# Fitting a minibinder to a Deinococcus DM10 domain-containing protein

The surface this binder covers, on a DM10 domain-containing protein from Deinococcus, runs from a loop through a short helix into a strand. It offers a phenylalanine ring, small and branched nonpolar side chains, and several acidic groups.

Target: MFNLQDLDETTRNYMAEEIQMDIDSKNLYHPDRLSPYGSAKFHQLLLESARTGNPDQLAKDMQADGNYFDHTEVRSNGVQAKVPSNAANILAEGEFNRYYLRALALRAKADGVPSLQIYRARPSRDPRFSSEARIGDLVPVDEVLAELRKTPVKGQPAGLIEPNSGLSFRIPV

Starting binder: SNVILPATPAQAVAKLEHLLKVYRRMEAKGASPAEKREMRRIIRAVLRVYREFLRAGGTEHLSDEDLAEIERILAQD

Every structure here is computed, and every effect on binding is a model's judgment of the interface rather than a measurement. Each mutant is built on the running best, initially the starting design, and compared with it. The binder has 77 residues, so any residue numbered above 100 is the target's.

## The target helix and its flanks

Problem: Binder H18 hydrogen-bonds to the target's E132 backbone and touches I135, E35 grazes F129, and M39 rests on F129 and A133. What does H18->Y/E35->W/M39->L do?

Solution: It ranks far lower, and the model cannot place it reliably. The larger rings may crowd the interface, though no mutation is tested alone.

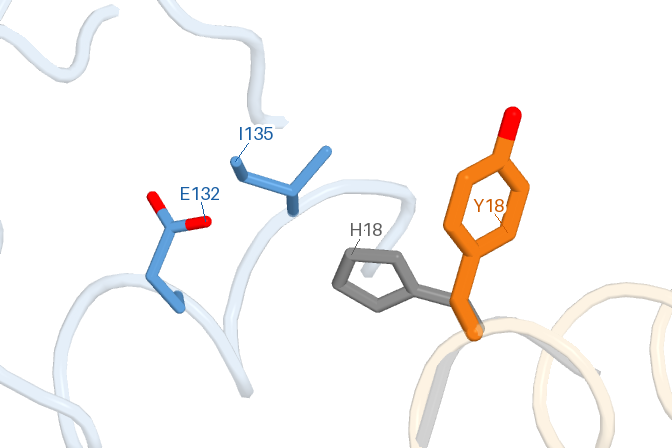
H18->Y overlaid on the earlier pose near E132 and I135, with the old side chain gray, the new one orange and target residues blue. Here and below, any dashes link polar atoms that lie close in one sampled model; only those that persist from model to model count as bonds in the text.

Problem: I4 lies against D137 and L138, while R25 and A31 touch F129. How does I4->T/R25->F/A31->E fare?

Solution: It is predicted to impair binding. Its placement is uncertain, so contacts cannot explain why.

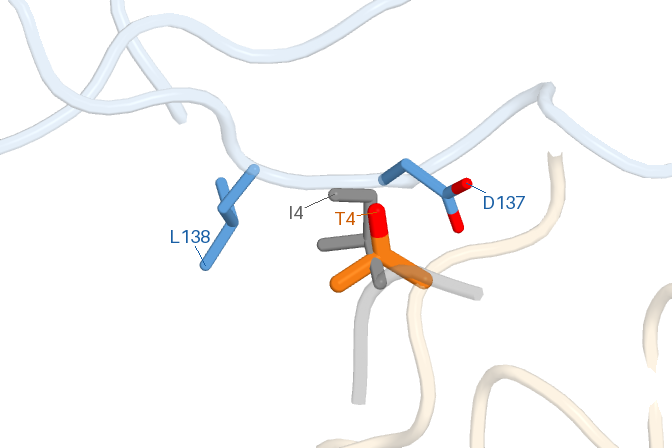
I4->T beside target D137 and L138.

Problem: M26, in the binder's first helix, leans on F129. What about M26->I?

Solution: Binding is far less likely, by the model, and no dependable pose emerges. Branching near the backbone may fit here less well than flexible methionine.

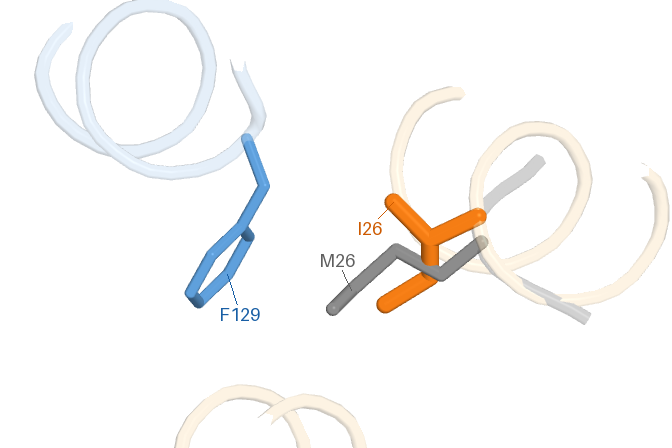
M26->I beside target F129.

Problem: R25 also lies against F129. What happens with R25->Y?

Solution: The ranking barely moves, and R25 stays. Tyrosine touches P127 and F129 and hydrogen-bonds to the P127 backbone, so its ring seems an adequate substitute.

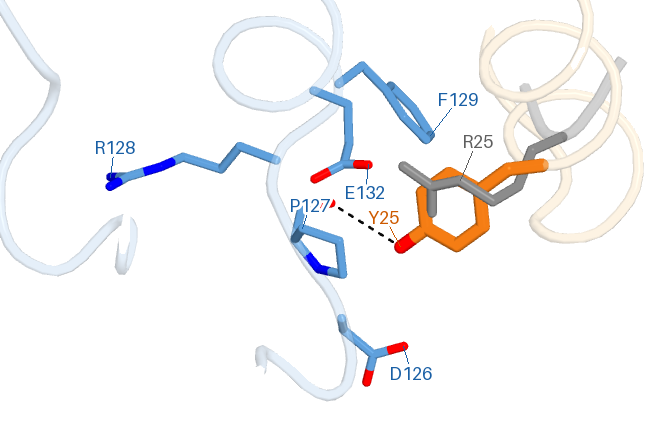
R25->Y near target D126, P127 and F129.

Problem: V22 sits against E132. How does V22->K compare?

Solution: It is computed to be strongly unfavorable, with no trustworthy placement. Despite the nearby acid, a long charged side chain may lack room.

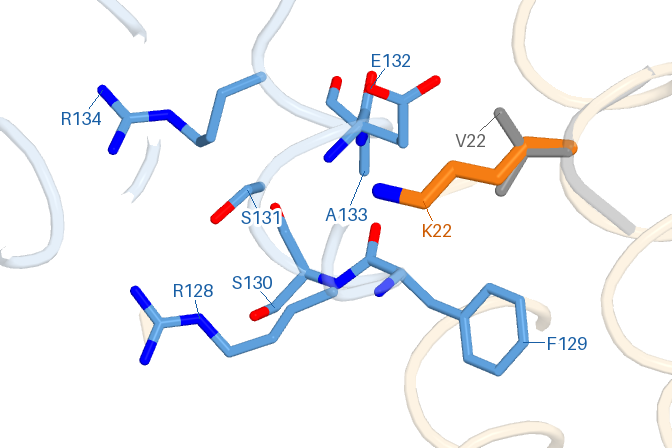
V22->K overlaid on the earlier pose near target F129, E132 and A133.

## Around the target strand

Problem: I4 touches D137 and L138, H18 engages E132 and I135, and R25 meets F129. What comes of I4->R/H18->I/R25->V?

Solution: It ranks about level and is not kept. R4 contacts D137 and V139 and forms a salt bridge with E143, while I18 retains only I135. V25 barely reaches F129 and K29 leaves it, so gains may offset losses.

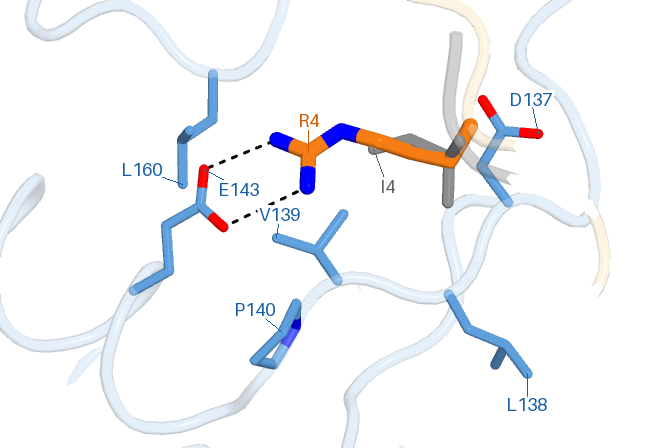
I4->R near target D137, L138, V139 and E143.

Problem: K15 pairs with D137 and hydrogen-bonds to the A133 and I135 backbones. V22 touches E132, and A31 touches F129. What does K15->Y/V22->K/A31->W do?

Solution: It is expected to hurt greatly, and its pose is unresolved. V22->K, damaging alone, could be explanation enough.

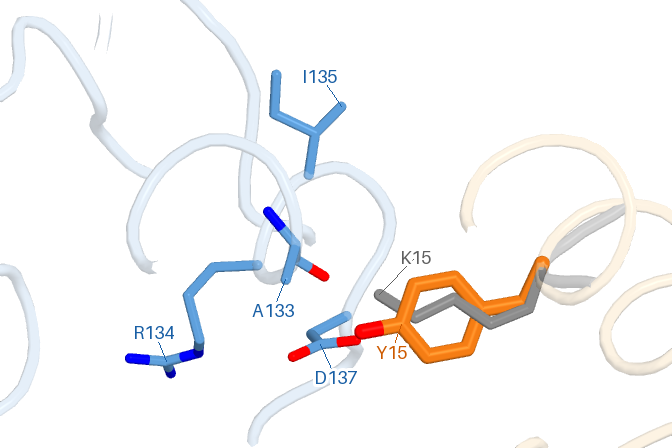
K15->Y overlaid on the earlier pose near target A133, I135 and D137.

Problem: I42, in the binder's second helix, only brushes A133. What about I42->R?

Solution: This mutation is predicted to improve binding greatly, giving a new running best. R42 rests on A133 and forms a salt bridge with D137. In this design, its reach and positive charge probably suit the acidic strand.

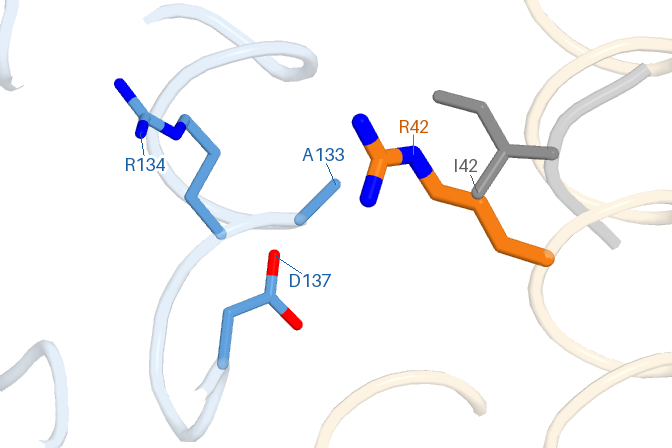
I42->R near target A133, R134 and D137.

## The binder's first helix and leading loop

Problem: K15 holds A133, I135 and D137, H18 meets E132 and I135, and V22 touches E132. How does K15->R/H18->I/V22->H fare?

Solution: The mutant ranks far lower and has no reliable pose. I18 appeared in a neutral mutant, which tentatively points to position 15 or 22.

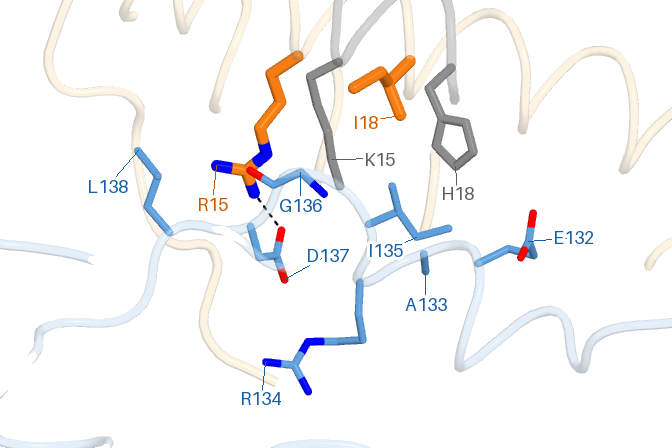
K15->R/H18->I near target E132, A133, I135 and D137.

Problem: K15 makes those same contacts, and L19 touches A133. R25 now pairs with D126, hydrogen-bonds to the P127 backbone and lies against P127 and F129. What follows from K15->S/L19->V/R25->W?

Solution: By the model, it is much less likely to bind, and its position is unclear. Serine is probably too short for lysine's polar network, but all three mutations may contribute.

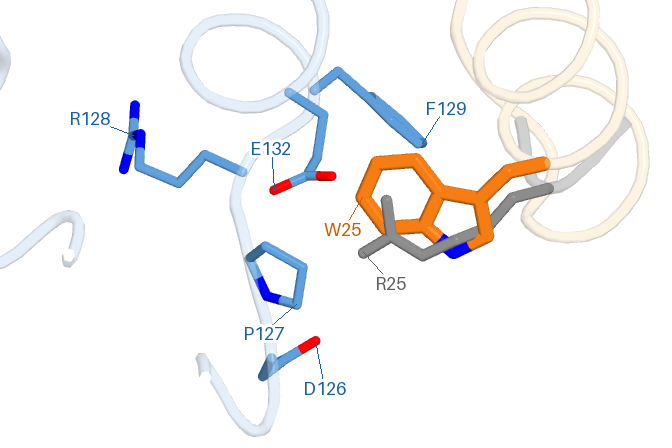
R25->W near target D126, P127 and F129.

Problem: S1 and N2 make no lasting target contact, while M26 rests on F129. What does S1->N/N2->R/M26->V do?

Solution: It is computed to be highly unfavorable. N1 hydrogen-bonds to E162, R2 pairs with E143, and V26 still touches F129. However, R25 trades its D126 salt bridge, P127 hydrogen bond and F129 packing for E132. As with isoleucine, branching at 26 may disturb this patch.

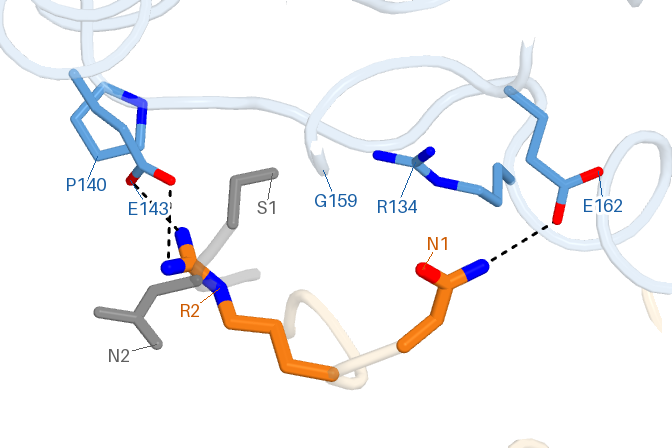
S1->N/N2->R near target E143 and E162, with the old binder overlaid on the new pose.

Problem: K21 has no consistent partner on the target. How does K21->R compare?

Solution: Predicted binding is essentially unchanged, so K21 stays. R21 finds no partner either, although N2 now touches E143.

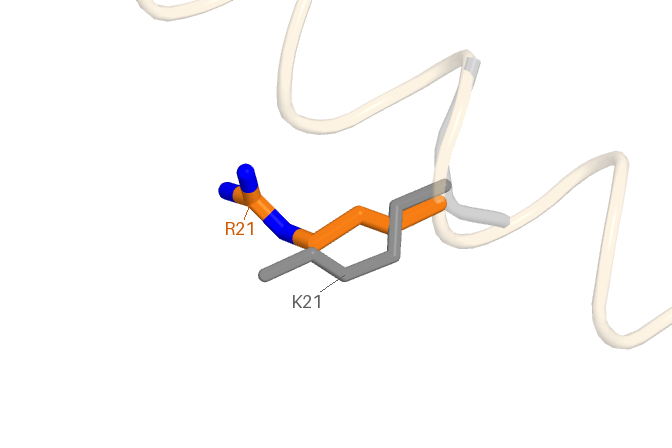
K21->R, with no target residue close enough to draw.

Problem: P6 grazes L138, H18 bonds to the E132 backbone and touches I135, and K21 remains unpartnered. What about P6->G/H18->N/K21->R?

Solution: It ranks higher and becomes the running best. N18 hydrogen-bonds to both the E132 and I135 backbones, R21 pairs with E132, and G6 still grazes L138. N2 gains P140 and E143, and V22 gains F129. Since K21->R alone was neutral, compact asparagine or a more flexible loop may help arginine engage.

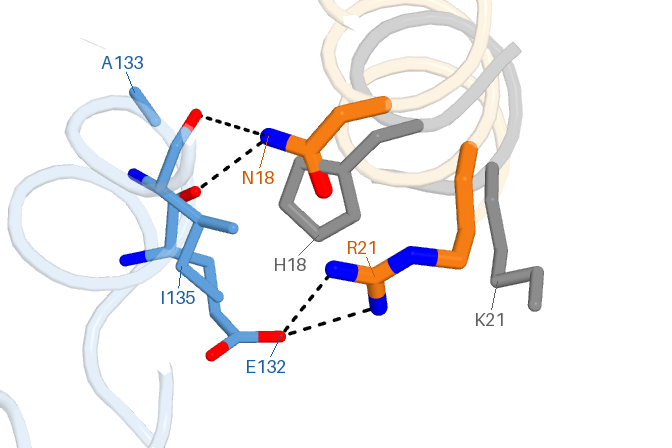
H18->N/K21->R near target E132, A133 and I135.

## The turn and the second helix

Problem: M26, K29 and A31 surround F129, and K29 also pairs with D126. What happens with M26->R/K29->N/A31->N?

Solution: These mutations are expected to hurt. R26 keeps F129, but both asparagines disengage and R25 leaves the ring. E35, E38 and M39 now touch it, apparently without compensating, and M39 loses A133.

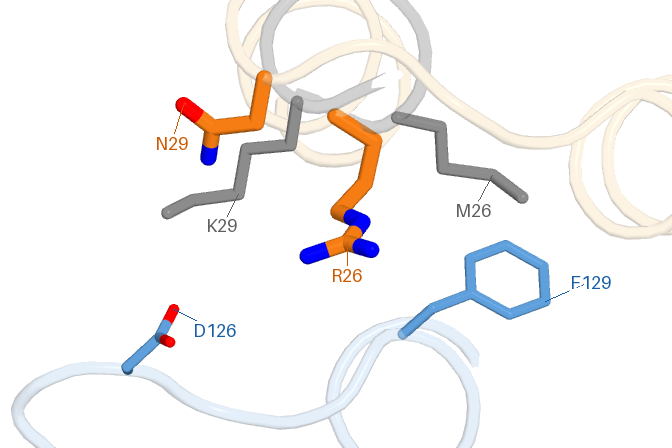
M26->R/K29->N near target D126 and F129.

Problem: S1 grazes E143, N18 bonds to the E132 and I135 backbones, and R42 now just rests on A133. How does S1->D/N18->R/R42->Y fare?

Solution: It ranks lower. D1 pairs with R134 but sits near the like-charged E143, and Y42 hydrogen-bonds to A133 and D137. R18 takes over R21's salt bridge with E132, probably a poor exchange for asparagine's backbone bonds.

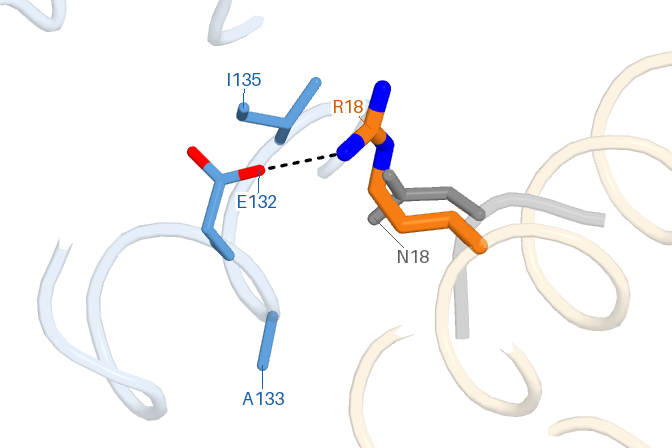
N18->R near target E132, A133 and I135.

Problem: L5 brushes D137, N18 holds the E132 and I135 backbones, and R42 touches A133. What does L5->N/N18->D/R42->Q do?

Solution: It is predicted to impair binding severely. All three new residues make only glancing contact, N2 loses its partners, and I4 loses its backbone bond to L138. Aspartate lacks asparagine's hydrogen-bond donor and may be repelled by E132, though its share is not isolated.

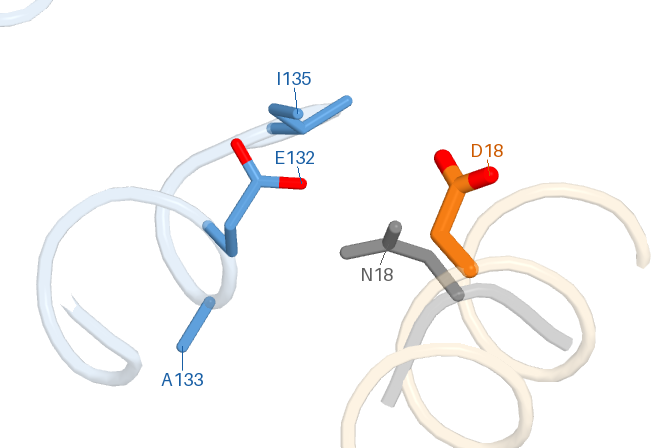
N18->D near target E132, A133 and I135.

Problem: R42 lies against A133. What comes of R42->I, restoring the starting residue?

Solution: It ranks about the same, and R42 stays. I42 makes no stable contact, the backbone bond to L138 shifts from I4 to V3, and Q11 bonds to V173. Arginine may matter less here because its D137 salt bridge is already absent.

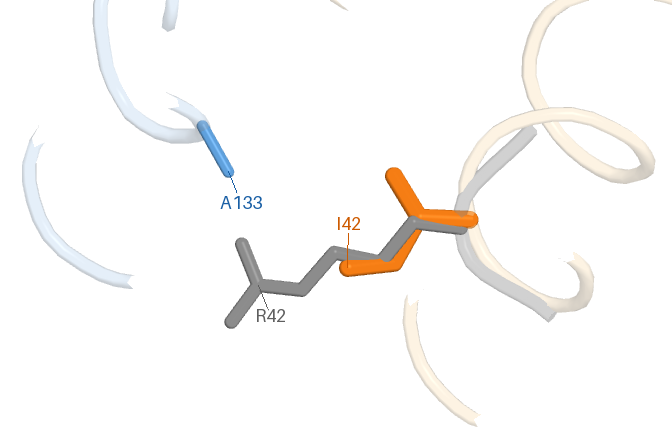
R42->I beside target A133.

## What this surface wants

The overall best carries P6->G/H18->N/K21->R/I42->R. It ranks far higher than the start, with a confidently predicted interface.

Final binder: SNVILGATPAQAVAKLENLLRVYRRMEAKGASPAEKREMRRRIRAVLRVYREFLRAGGTEHLSDEDLAEIERILAQD

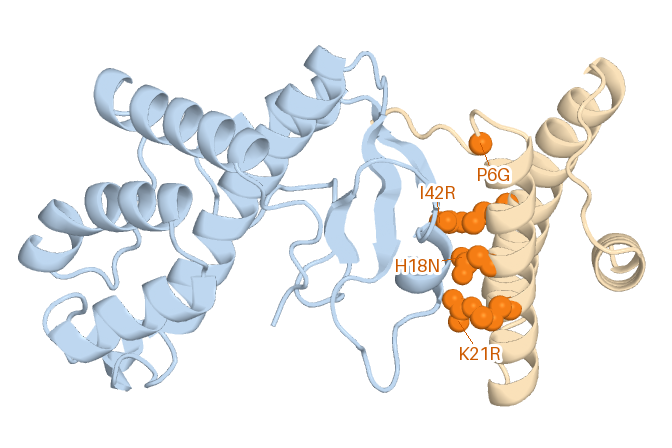
The final complex, with the target pale blue, the binder pale orange and side chains that differ from the start as orange spheres.

The predictions favor hydrogen-bond donors facing the target's backbone at E132, A133 and I135, supplied by binder K15 and N18. They also favor positive charges beside its acids: K15 at D137, R21 at E132, and R25 and K29 at D126. Arginine at 42 is computed to help greatly in the design where it reaches D137, but is replaceable later.

Around target F129, the favored arrangement is compact V22, flexible M26 and small A31, flanked by K29 and either arginine or tyrosine at 25. Nonpolar L19 and M39 cover A133, while I4 lies along L138.

The clearest things to avoid, by the model, are lysine at 22 and isoleucine at 26, each tested alone. Combined mutants suggest, less certainly, keeping K15, avoiding charge at 18, and not swapping K29 and A31 for short polar residues.